# A nanobody on the helical face of a DksA protein

The surface covered by this nanobody is a helical face of a DksA C4-type domain-containing protein from Gammaproteobacteria. It mixes exposed hydrophobic side chains with lysines, glutamates and other polar residues. All structures here are computer models, and each effect on binding is a prediction from evaluating those models, not a measurement.

Target sequence: MTTLKQKIEALGEQDYMSDGQLAIFKEALIFEKSRLIESSKNTRNEVEEESGHTFSDPVDKSQRVIDASIRSAQEFVRSKRIKQINAALDAIRAGDFGYCEECGGEIGIARLCINPCASMDVSCQEMSETSTKQLLGTH

Starting nanobody: QVQLQESGGGLVQAGGSLRLSCVASGRTLSNNLMVWFRQAPGKERKFVAAIMQYFSYEAESVKGRFTISRDNAKNTVHLQMNSLKPEDTAVYYCHSEDYDSDEDYWGKGTQVTVSS

Predicted complex (target, then binder):
């Protein structure tokens, strides 16, 4: 049982979406965003430390390029997640959080506890994936 | 208007402990993101720990040594700092972010100095 799921369940019975549920999901999103920002700053500090270093060993230079490529990929993933979090926070401000962007139906507490950034219910997500497969002509 | 006042800093020997407090006046902080930052001379300000109503976390560099907590009745946030090292020497700042508005607030800071 996840910490987010435990806190939502501790509210007991609630109408979808109560102020209490929204407050917990909002905090979970802000909490994750804050952690991602902290991780991004640590990556920037490592790059700054390396930029002042002179490399004369070809093996050491190769390892540093590999490490920088890994850090760049991690930064891209973090940036993408932050954008998803910002979109979910925007949905909370607009009163749209927890409702499918395609059909307007409830996304569901269980799905949102797994991914608070979910924007479609299961049915709409499956239809979108099926339509993509048919359009792309996949096997 | 919210004012933040840090206290509990000082000089301590390596391996020692300090407990920082940040008291807010004006408005309750129960719905704000409360953050401890630190800044060593000539360096960028760095995240130390954050706490909200339901969640909290500490930076990896201090995890297991520092613990953030809050006392909503006193409108106060604490940072318990154990096993202090010379690299923990910095000015420690309390910060409040209201995630429903553009308002944020900084304390004036408290000096922590860890001697070898």
């Amino acid at each position: 049982m996840t910490t987010l799921k435990q806190k939502i369940e501790a509210l007991g019975e609630q109408d979808y979406m109560s102020d209490g549920q929204l407050a917990i999901f909002k905090e979970a999103l802000i909490f994750e965003k804050s952690r991602l920002i902290e991780s991004s700053k640590n990556t920037r500090n490592e790059v700054e430390e390396e930029s002042g270093h002179t490399f004369s060993d070809p093996v050491d230079k190769s390892q540093r390029v590999i490490d920088a490529s890994i850090r760049s990929a991690q930064e891209f993933v973090r940036s993408k997640r932050i954008k998803q979090i910002n979109a979910a926070l925007d949905a909370i401000r607009a009163g749209d959080f927890g409702y499918c962007e395609e059909c307007g139906g409830e996304i569901g507490i269980a799905r949102l506890c797994i991914n608070p950034c979910a924007s479609m219910d299961v049915s709409c997500q499956e239809m979108s994936e099926t339509s993509t497969k048919q359009l792309l002509g996949t096997h | 208007q919210v004012q933040l006042q840090e206290s509990g800093g000082g000089l301590v020997q390596a391996g020692g402990s300090l407990r920082l407090s940040c008291v807010a006046s004006g408005r309750t902080l129960s719905n704000n993101l409360m953050v401890w930052f630190r800044q060593a001379p000539g360096k960028e300000r760095k995240f130390v720990a954050a706490i909200m109503q339901y969640f909290s976390y500490e930076a990896e560099s201090v995890k297991g040594r520092f613990t953030i907590s809050r006392d909503n009745a006193k409108n106060t946030v604490h940072l318990q700092m154990n096993s202090l090292k010379p690299e923990d020497t910095a000015v420690y700042y309390c910060h409040s972010e209201d995630y429903d508005s553009d308002e944020d607030y900084w304390g004036k800071g408290t000096q922590v100095t860890v001697s070898s």

Numbering runs sequentially along each chain and follows no antibody scheme. At the start, the binder's CDR2 lies across the target from Thr3, Leu4 and Lys7 to a helical stretch carrying Glu27, Phe31 and Ser34. CDR3 meets the target's Lys26 and Ile30, while Phe47 of the binder's framework rests against the target's Glu38. Every mutation is in the nanobody, and each mutant is compared with the baseline, the best design up to that point.

## CDR2 and CDR3 on the helical face

The first mutant, S56E, is predicted to bind about as well as the starting design. The binder's Ser56 only grazes the target's Phe31, and glutamate does the same. The added length and charge find no new partner, and the baseline stays as it is.

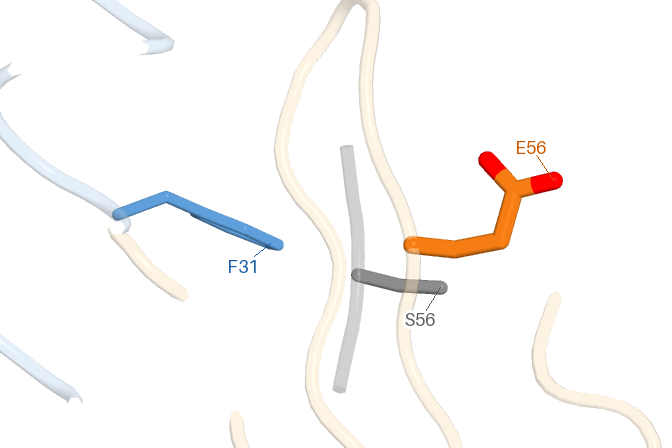
S56E beside the target's Phe31, with the old side chain in gray, the new one in orange and target residues in blue. These views use one predicted model apiece and draw its polar contacts as dashes; the text goes by what most predictions agree on, which may be fewer bonds.

Q53I is predicted to bind worse. The binder's Gln53 hydrogen-bonds to the target's Glu27 through its backbone, which isoleucine could in principle also do, yet the mutant cannot be placed reliably on the target. A side chain branched at the beta carbon may suit this loop's shape poorly, though the contacts alone do not settle it.

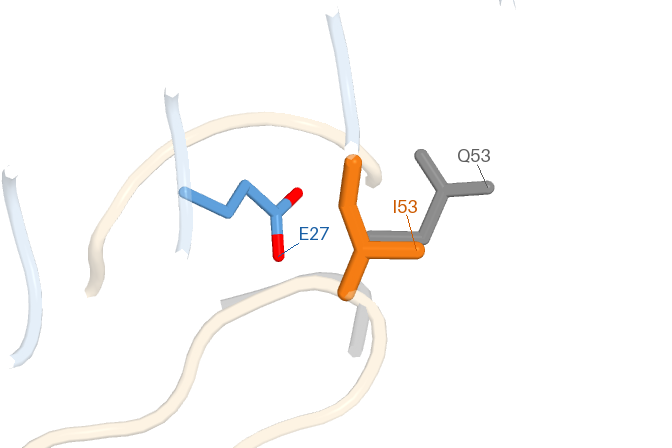
Q53I overlaid on the baseline pose, with the target's Glu27.

S56T is also expected to hurt. Threonine keeps serine's hydroxyl and adds just a methyl group, but the modelled complex becomes uncertain. The faint contact between the binder's Ser56 and the target's Phe31 hardly explains that. Since the larger glutamate is tolerated, branching next to the backbone is a likelier problem than size.

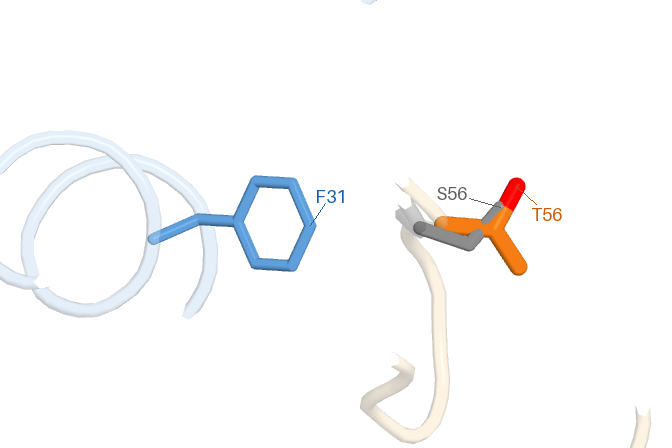
S56T next to the target's Phe31.

In CDR3, Y99L is predicted to weaken binding. The binder's Tyr99 lies against the target's Ile30, and with leucine no dependable binding mode emerges. Leucine is a reasonable partner for isoleucine in general, so the site probably needs something more from tyrosine, such as its reach or flat ring.

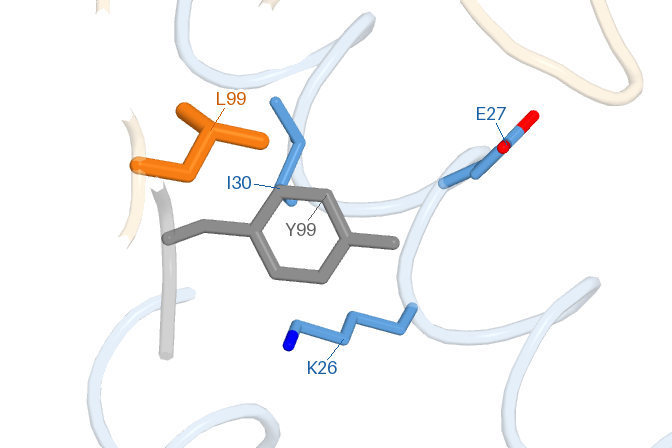
Y99L with the target's Lys26, Glu27 and Ile30.

F55G is predicted to impair binding severely. The binder's Phe55 nestles among the target's Thr3, Leu4, Lys7, Glu27, Ala28 and Phe31, bridging the N-terminal segment and the helical stretch beside it. The glycine mutant has no well-defined pose. Removing the ring presumably leaves that site empty and loosens the loop as well, so the starting design remains the baseline.

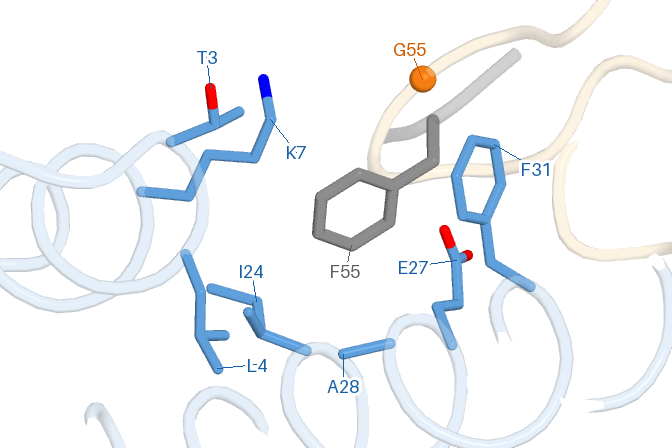
F55G overlaid on the baseline pose, among the target's Thr3, Leu4, Lys7, Ile24, Glu27, Ala28 and Phe31.

## Around the target's Phe31 and Ser34

A50Q is predicted to improve binding. The binder's Ala50 makes no consistent contact, whereas glutamine reaches far enough to lie against the target's Phe31 and hydrogen-bond to its Ser34. That pairing seems well suited to a spot where a ring and a hydroxyl sit together, since glutamine offers a short hydrocarbon stem and a polar tip. This mutant becomes the baseline.

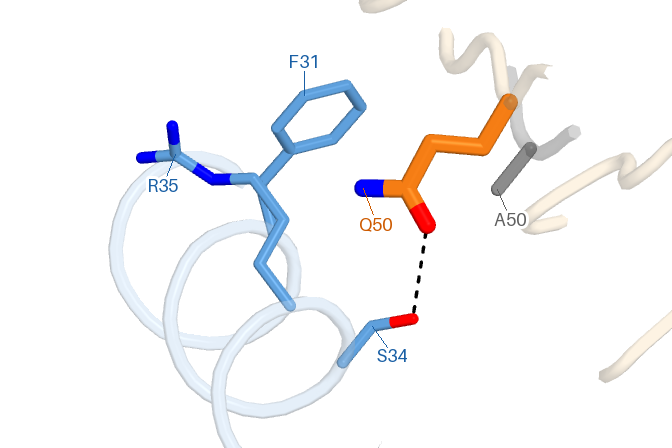
A50Q with the target's Phe31, Ser34 and Arg35.

On that background, S56Y leaves predicted binding essentially unchanged. One might hope for stacking against the target's Phe31, but tyrosine only brushes it, as serine does. Position 56 of the binder evidently has room for a large side chain without profiting from it, and serine stays.

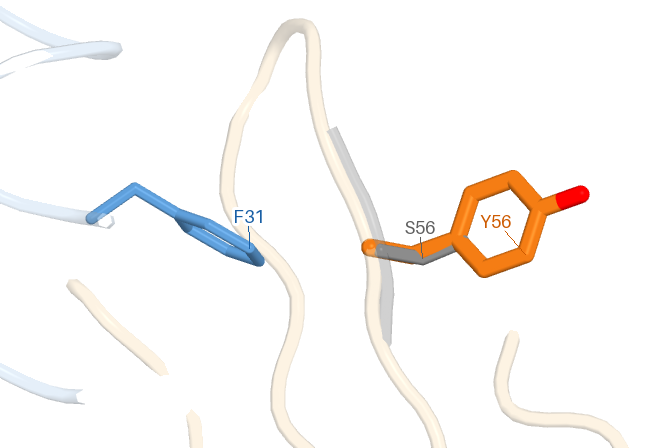
S56Y near the target's Phe31.

Q50L is predicted to bind far more weakly. Leucine cannot make the hydrogen bond from the binder's Gln50 to the target's Ser34, and the mutant does not settle into a trustworthy pose. Taken with the alanine comparison, this suggests that filling the space is not enough. A branched, nonpolar side chain may fit badly here or leave the serine hydroxyl without a partner.

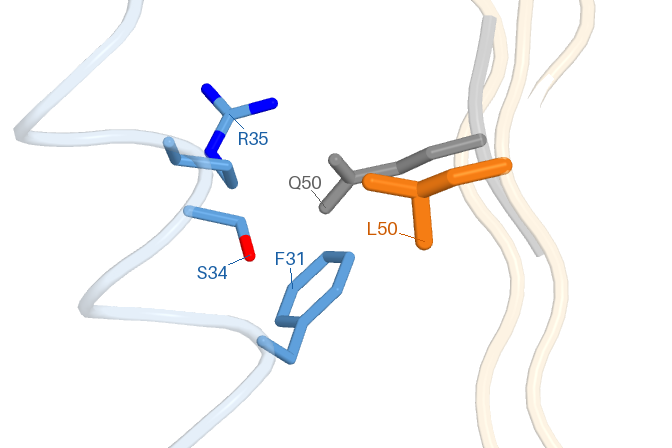
Q50L beside the target's Phe31, Ser34 and Arg35.

## Along the target's Lys26, Glu27 and Ile30

D100L is predicted to diminish binding. The binder's Asp100 forms a salt bridge with the target's Lys26, which leucine scarcely touches. Elsewhere, the binder's Leu33 and Gln50 lose their packing against the target's Phe31, and its Phe55 comes away from the target's Thr3. A new hydrogen bond from the binder's Tyr57 to the target's Glu38 does not make up the difference. The charge pair may help hold the whole nanobody in register.

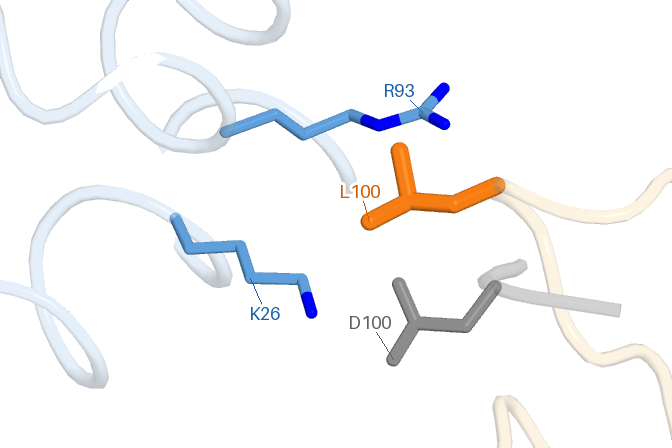
D100L with the target's Lys26 and Arg93.

With M52A, the nanobody is predicted to bind more tightly. The binder's Met52 lies against the target's Glu27, Ile30 and Phe31, and alanine keeps Glu27 and Phe31 while giving up Ile30. Farther along, the binder's Tyr57 now packs against the target's Glu38 and hydrogen-bonds to it. Methionine may be slightly too bulky, so that trimming it lets CDR2 seat better. The baseline is now A50Q+M52A.

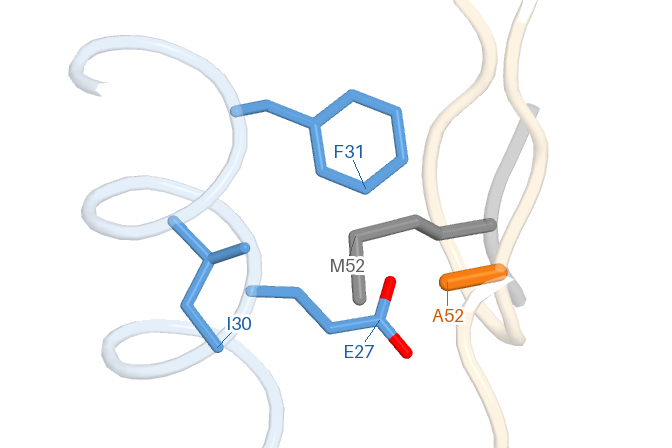
M52A facing the target's Glu27, Ile30 and Phe31.

Y54D is predicted to bind much worse. The binder's Tyr54 covers the target's Lys7, Ala23, Ile24 and Glu27, while its backbone hydrogen-bonds to Lys7 and Glu27. Aspartate might look like a partner for the lysine, but the mutant has no convincing placement. It probably covers too little of this patch, and it would also bring a negative charge near the target's Glu27.

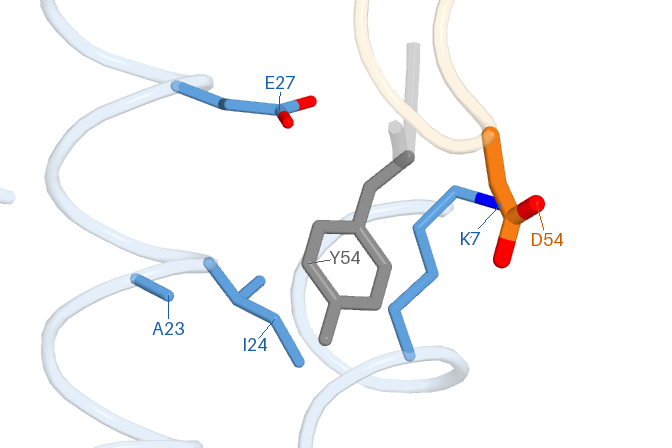
Y54D overlaid on the baseline pose, with the target's Lys7, Ala23, Ile24 and Glu27.

Y99I is expected to hurt binding. In this baseline the binder's Tyr99 rests on both Lys26 and Ile30 of the target. Isoleucine stays against Lys26 and adds a backbone hydrogen bond to it, but loses Ile30. With leucine also unfavorable, the likely lesson is that shorter aliphatic side chains cannot span this surface as tyrosine does, and Tyr99 is kept.

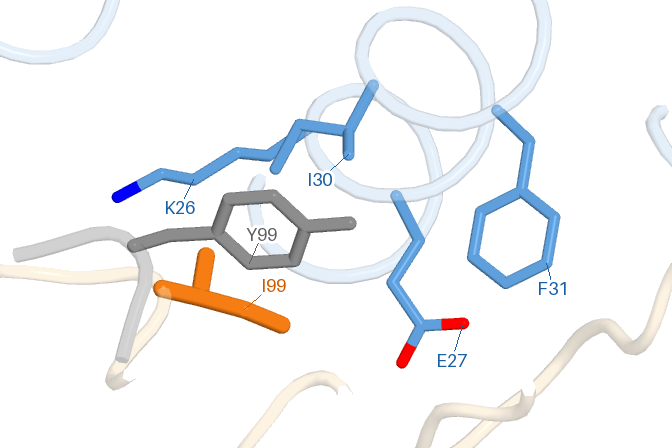
Y99I with the target's Lys26, Glu27, Ile30 and Phe31.

## CDR2 between the target's Lys7 and Glu38

Y57A is predicted to diminish binding sharply. The binder's Tyr57 runs along the target's Phe31, Arg35 and Glu38 and hydrogen-bonds to the glutamate, while alanine retains only Phe31. The binder's Tyr54 also stops packing against the target's Lys7. A long side chain at position 57 thus appears to steady the rest of the loop as well as making its own contacts.

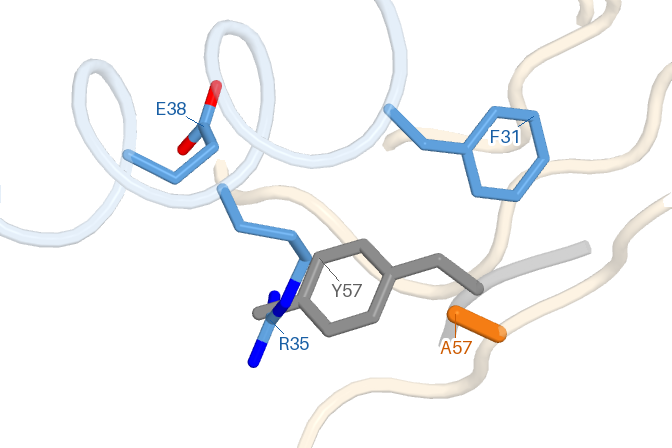
Y57A beside the target's Phe31, Arg35 and Glu38.

For F55L, much weaker binding is predicted. Here the binder's Phe55 contacts the target's Leu4, Lys7, Ile24, Glu27, Ala28 and Phe31, with a backbone hydrogen bond to Glu27. Leucine preserves hydrophobic character, yet like glycine it leaves the pose unresolved. The site seems to depend on the size and flat shape of the aromatic ring.

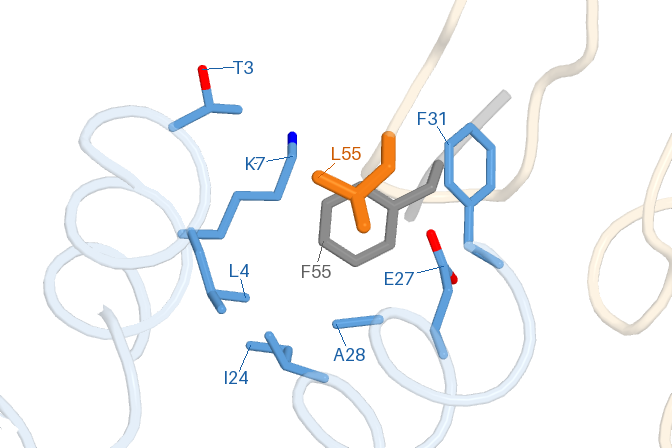
F55L among the target's Thr3, Leu4, Lys7, Ile24, Glu27, Ala28 and Phe31.

Y57I is likewise predicted to impair binding greatly, and the models offer no firm arrangement for the complex. Isoleucine restores some of the bulk that alanine lacks, but has neither the length of the binder's Tyr57 nor a group that can hydrogen-bond to the target's Glu38. Both nonpolar replacements point to a need for reach and a polar tip.

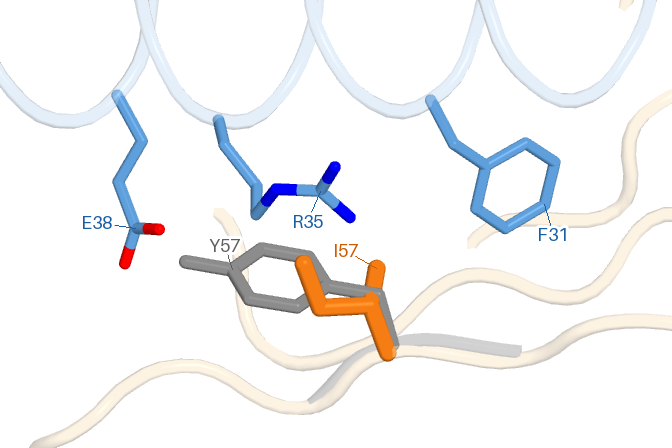
Y57I overlaid on the baseline pose, with the target's Phe31, Arg35 and Glu38.

S56G is expected to hurt badly. The binder's Ser56 still has only a glancing contact with the target's Phe31, so lost packing cannot account for this, or for the mutant's uncertain pose. Glutamate and tyrosine are tolerated here, while threonine and glycine are not. That pattern suggests a role in loop shape, with beta branching restricting the backbone and glycine making it too flexible.

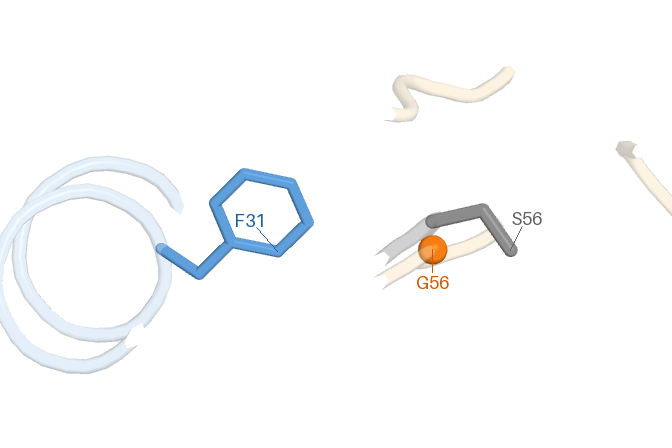
S56G next to the target's Phe31.

Y57R is predicted to boost binding. Arginine keeps tyrosine's packing against the target's Phe31 and Arg35, and replaces the hydrogen bond to Glu38 with a salt bridge. It also lies against the target's Ser34, hydrogen-bonding to both its side chain and its backbone. The long stem and positive tip apparently supply what alanine and isoleucine cannot, despite the target's own Arg35 nearby. The mutation is carried forward, making the baseline A50Q+M52A+Y57R.

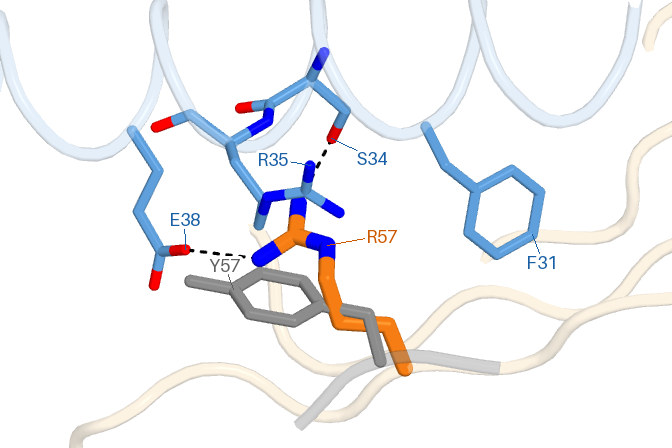
Y57R with the target's Phe31, Ser34, Arg35 and Glu38.

Y54R is predicted to bind far worse. The binder's Tyr54 still covers the target's Lys7, Ala23, Ile24 and Glu27, and the arginine mutant cannot be positioned with any assurance. Arginine could in principle pair with Glu27, but it would also approach the positive Lys7. Since both charges fare poorly at this position, a broad, neutral ring is probably what suits the patch.

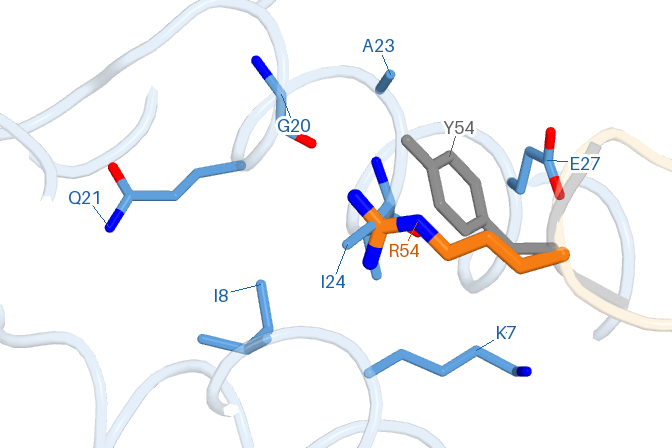
Y54R overlaid on the baseline pose, with the target's Lys7, Ile8, Gly20, Gln21, Ala23, Ile24 and Glu27.

## What this target wants from a binder

The best design overall is A50Q+M52A+Y57R. It is predicted to bind far better than the starting nanobody, and its interface is modelled with confidence.

Final nanobody: QVQLQESGGGLVQAGGSLRLSCVASGRTLSNNLMVWFRQAPGKERKFVAQIAQYFSREAESVKGRFTISRDNAKNTVHLQMNSLKPEDTAVYYCHSEDYDSDEDYWGKGTQVTVSS

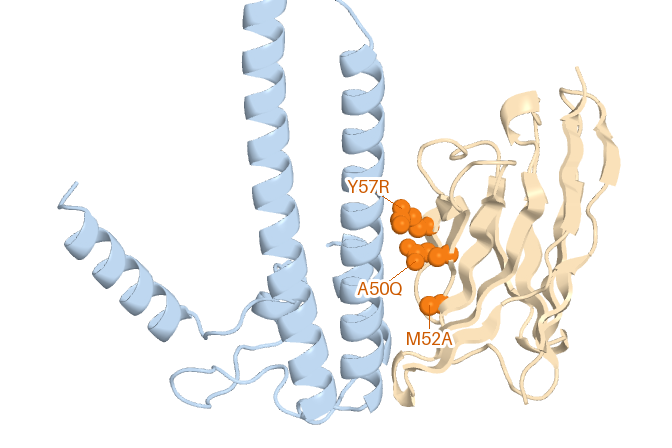
The whole final complex, with the target in pale blue, the binder in pale orange and the side chains that differ from the start as orange spheres.

The predictions favor an interface carried mainly by CDR2, with an aromatic pair at one end. The binder's Phe55 fills the site between the target's N-terminal residues and Phe31, and its Tyr54 covers Lys7, Ala23, Ile24 and Glu27. Backbone hydrogen bonds from the binder's residues 53 to 55 converge on the target's Glu27. Close by, a small alanine is preferred to methionine at binder position 52.

Toward the target's Ser34 and Glu38, the models prefer long side chains that pack with their stems and bond with their tips, namely glutamine at binder position 50 and arginine at 57. In CDR3 they favor Tyr99, which in the final model touches the target's Lys26, Ile30, Leu89 and Arg93, and Asp100, which pairs with Lys26.

The predictions argue against replacing the binder's Phe55 or Tyr99 with smaller aliphatic residues, placing a charge at 54, or putting nonpolar side chains at 50, 57 and 100. They also disfavor isoleucine at 53 and threonine or glycine at 56, where the side chain contributes little contact but may still shape the loop.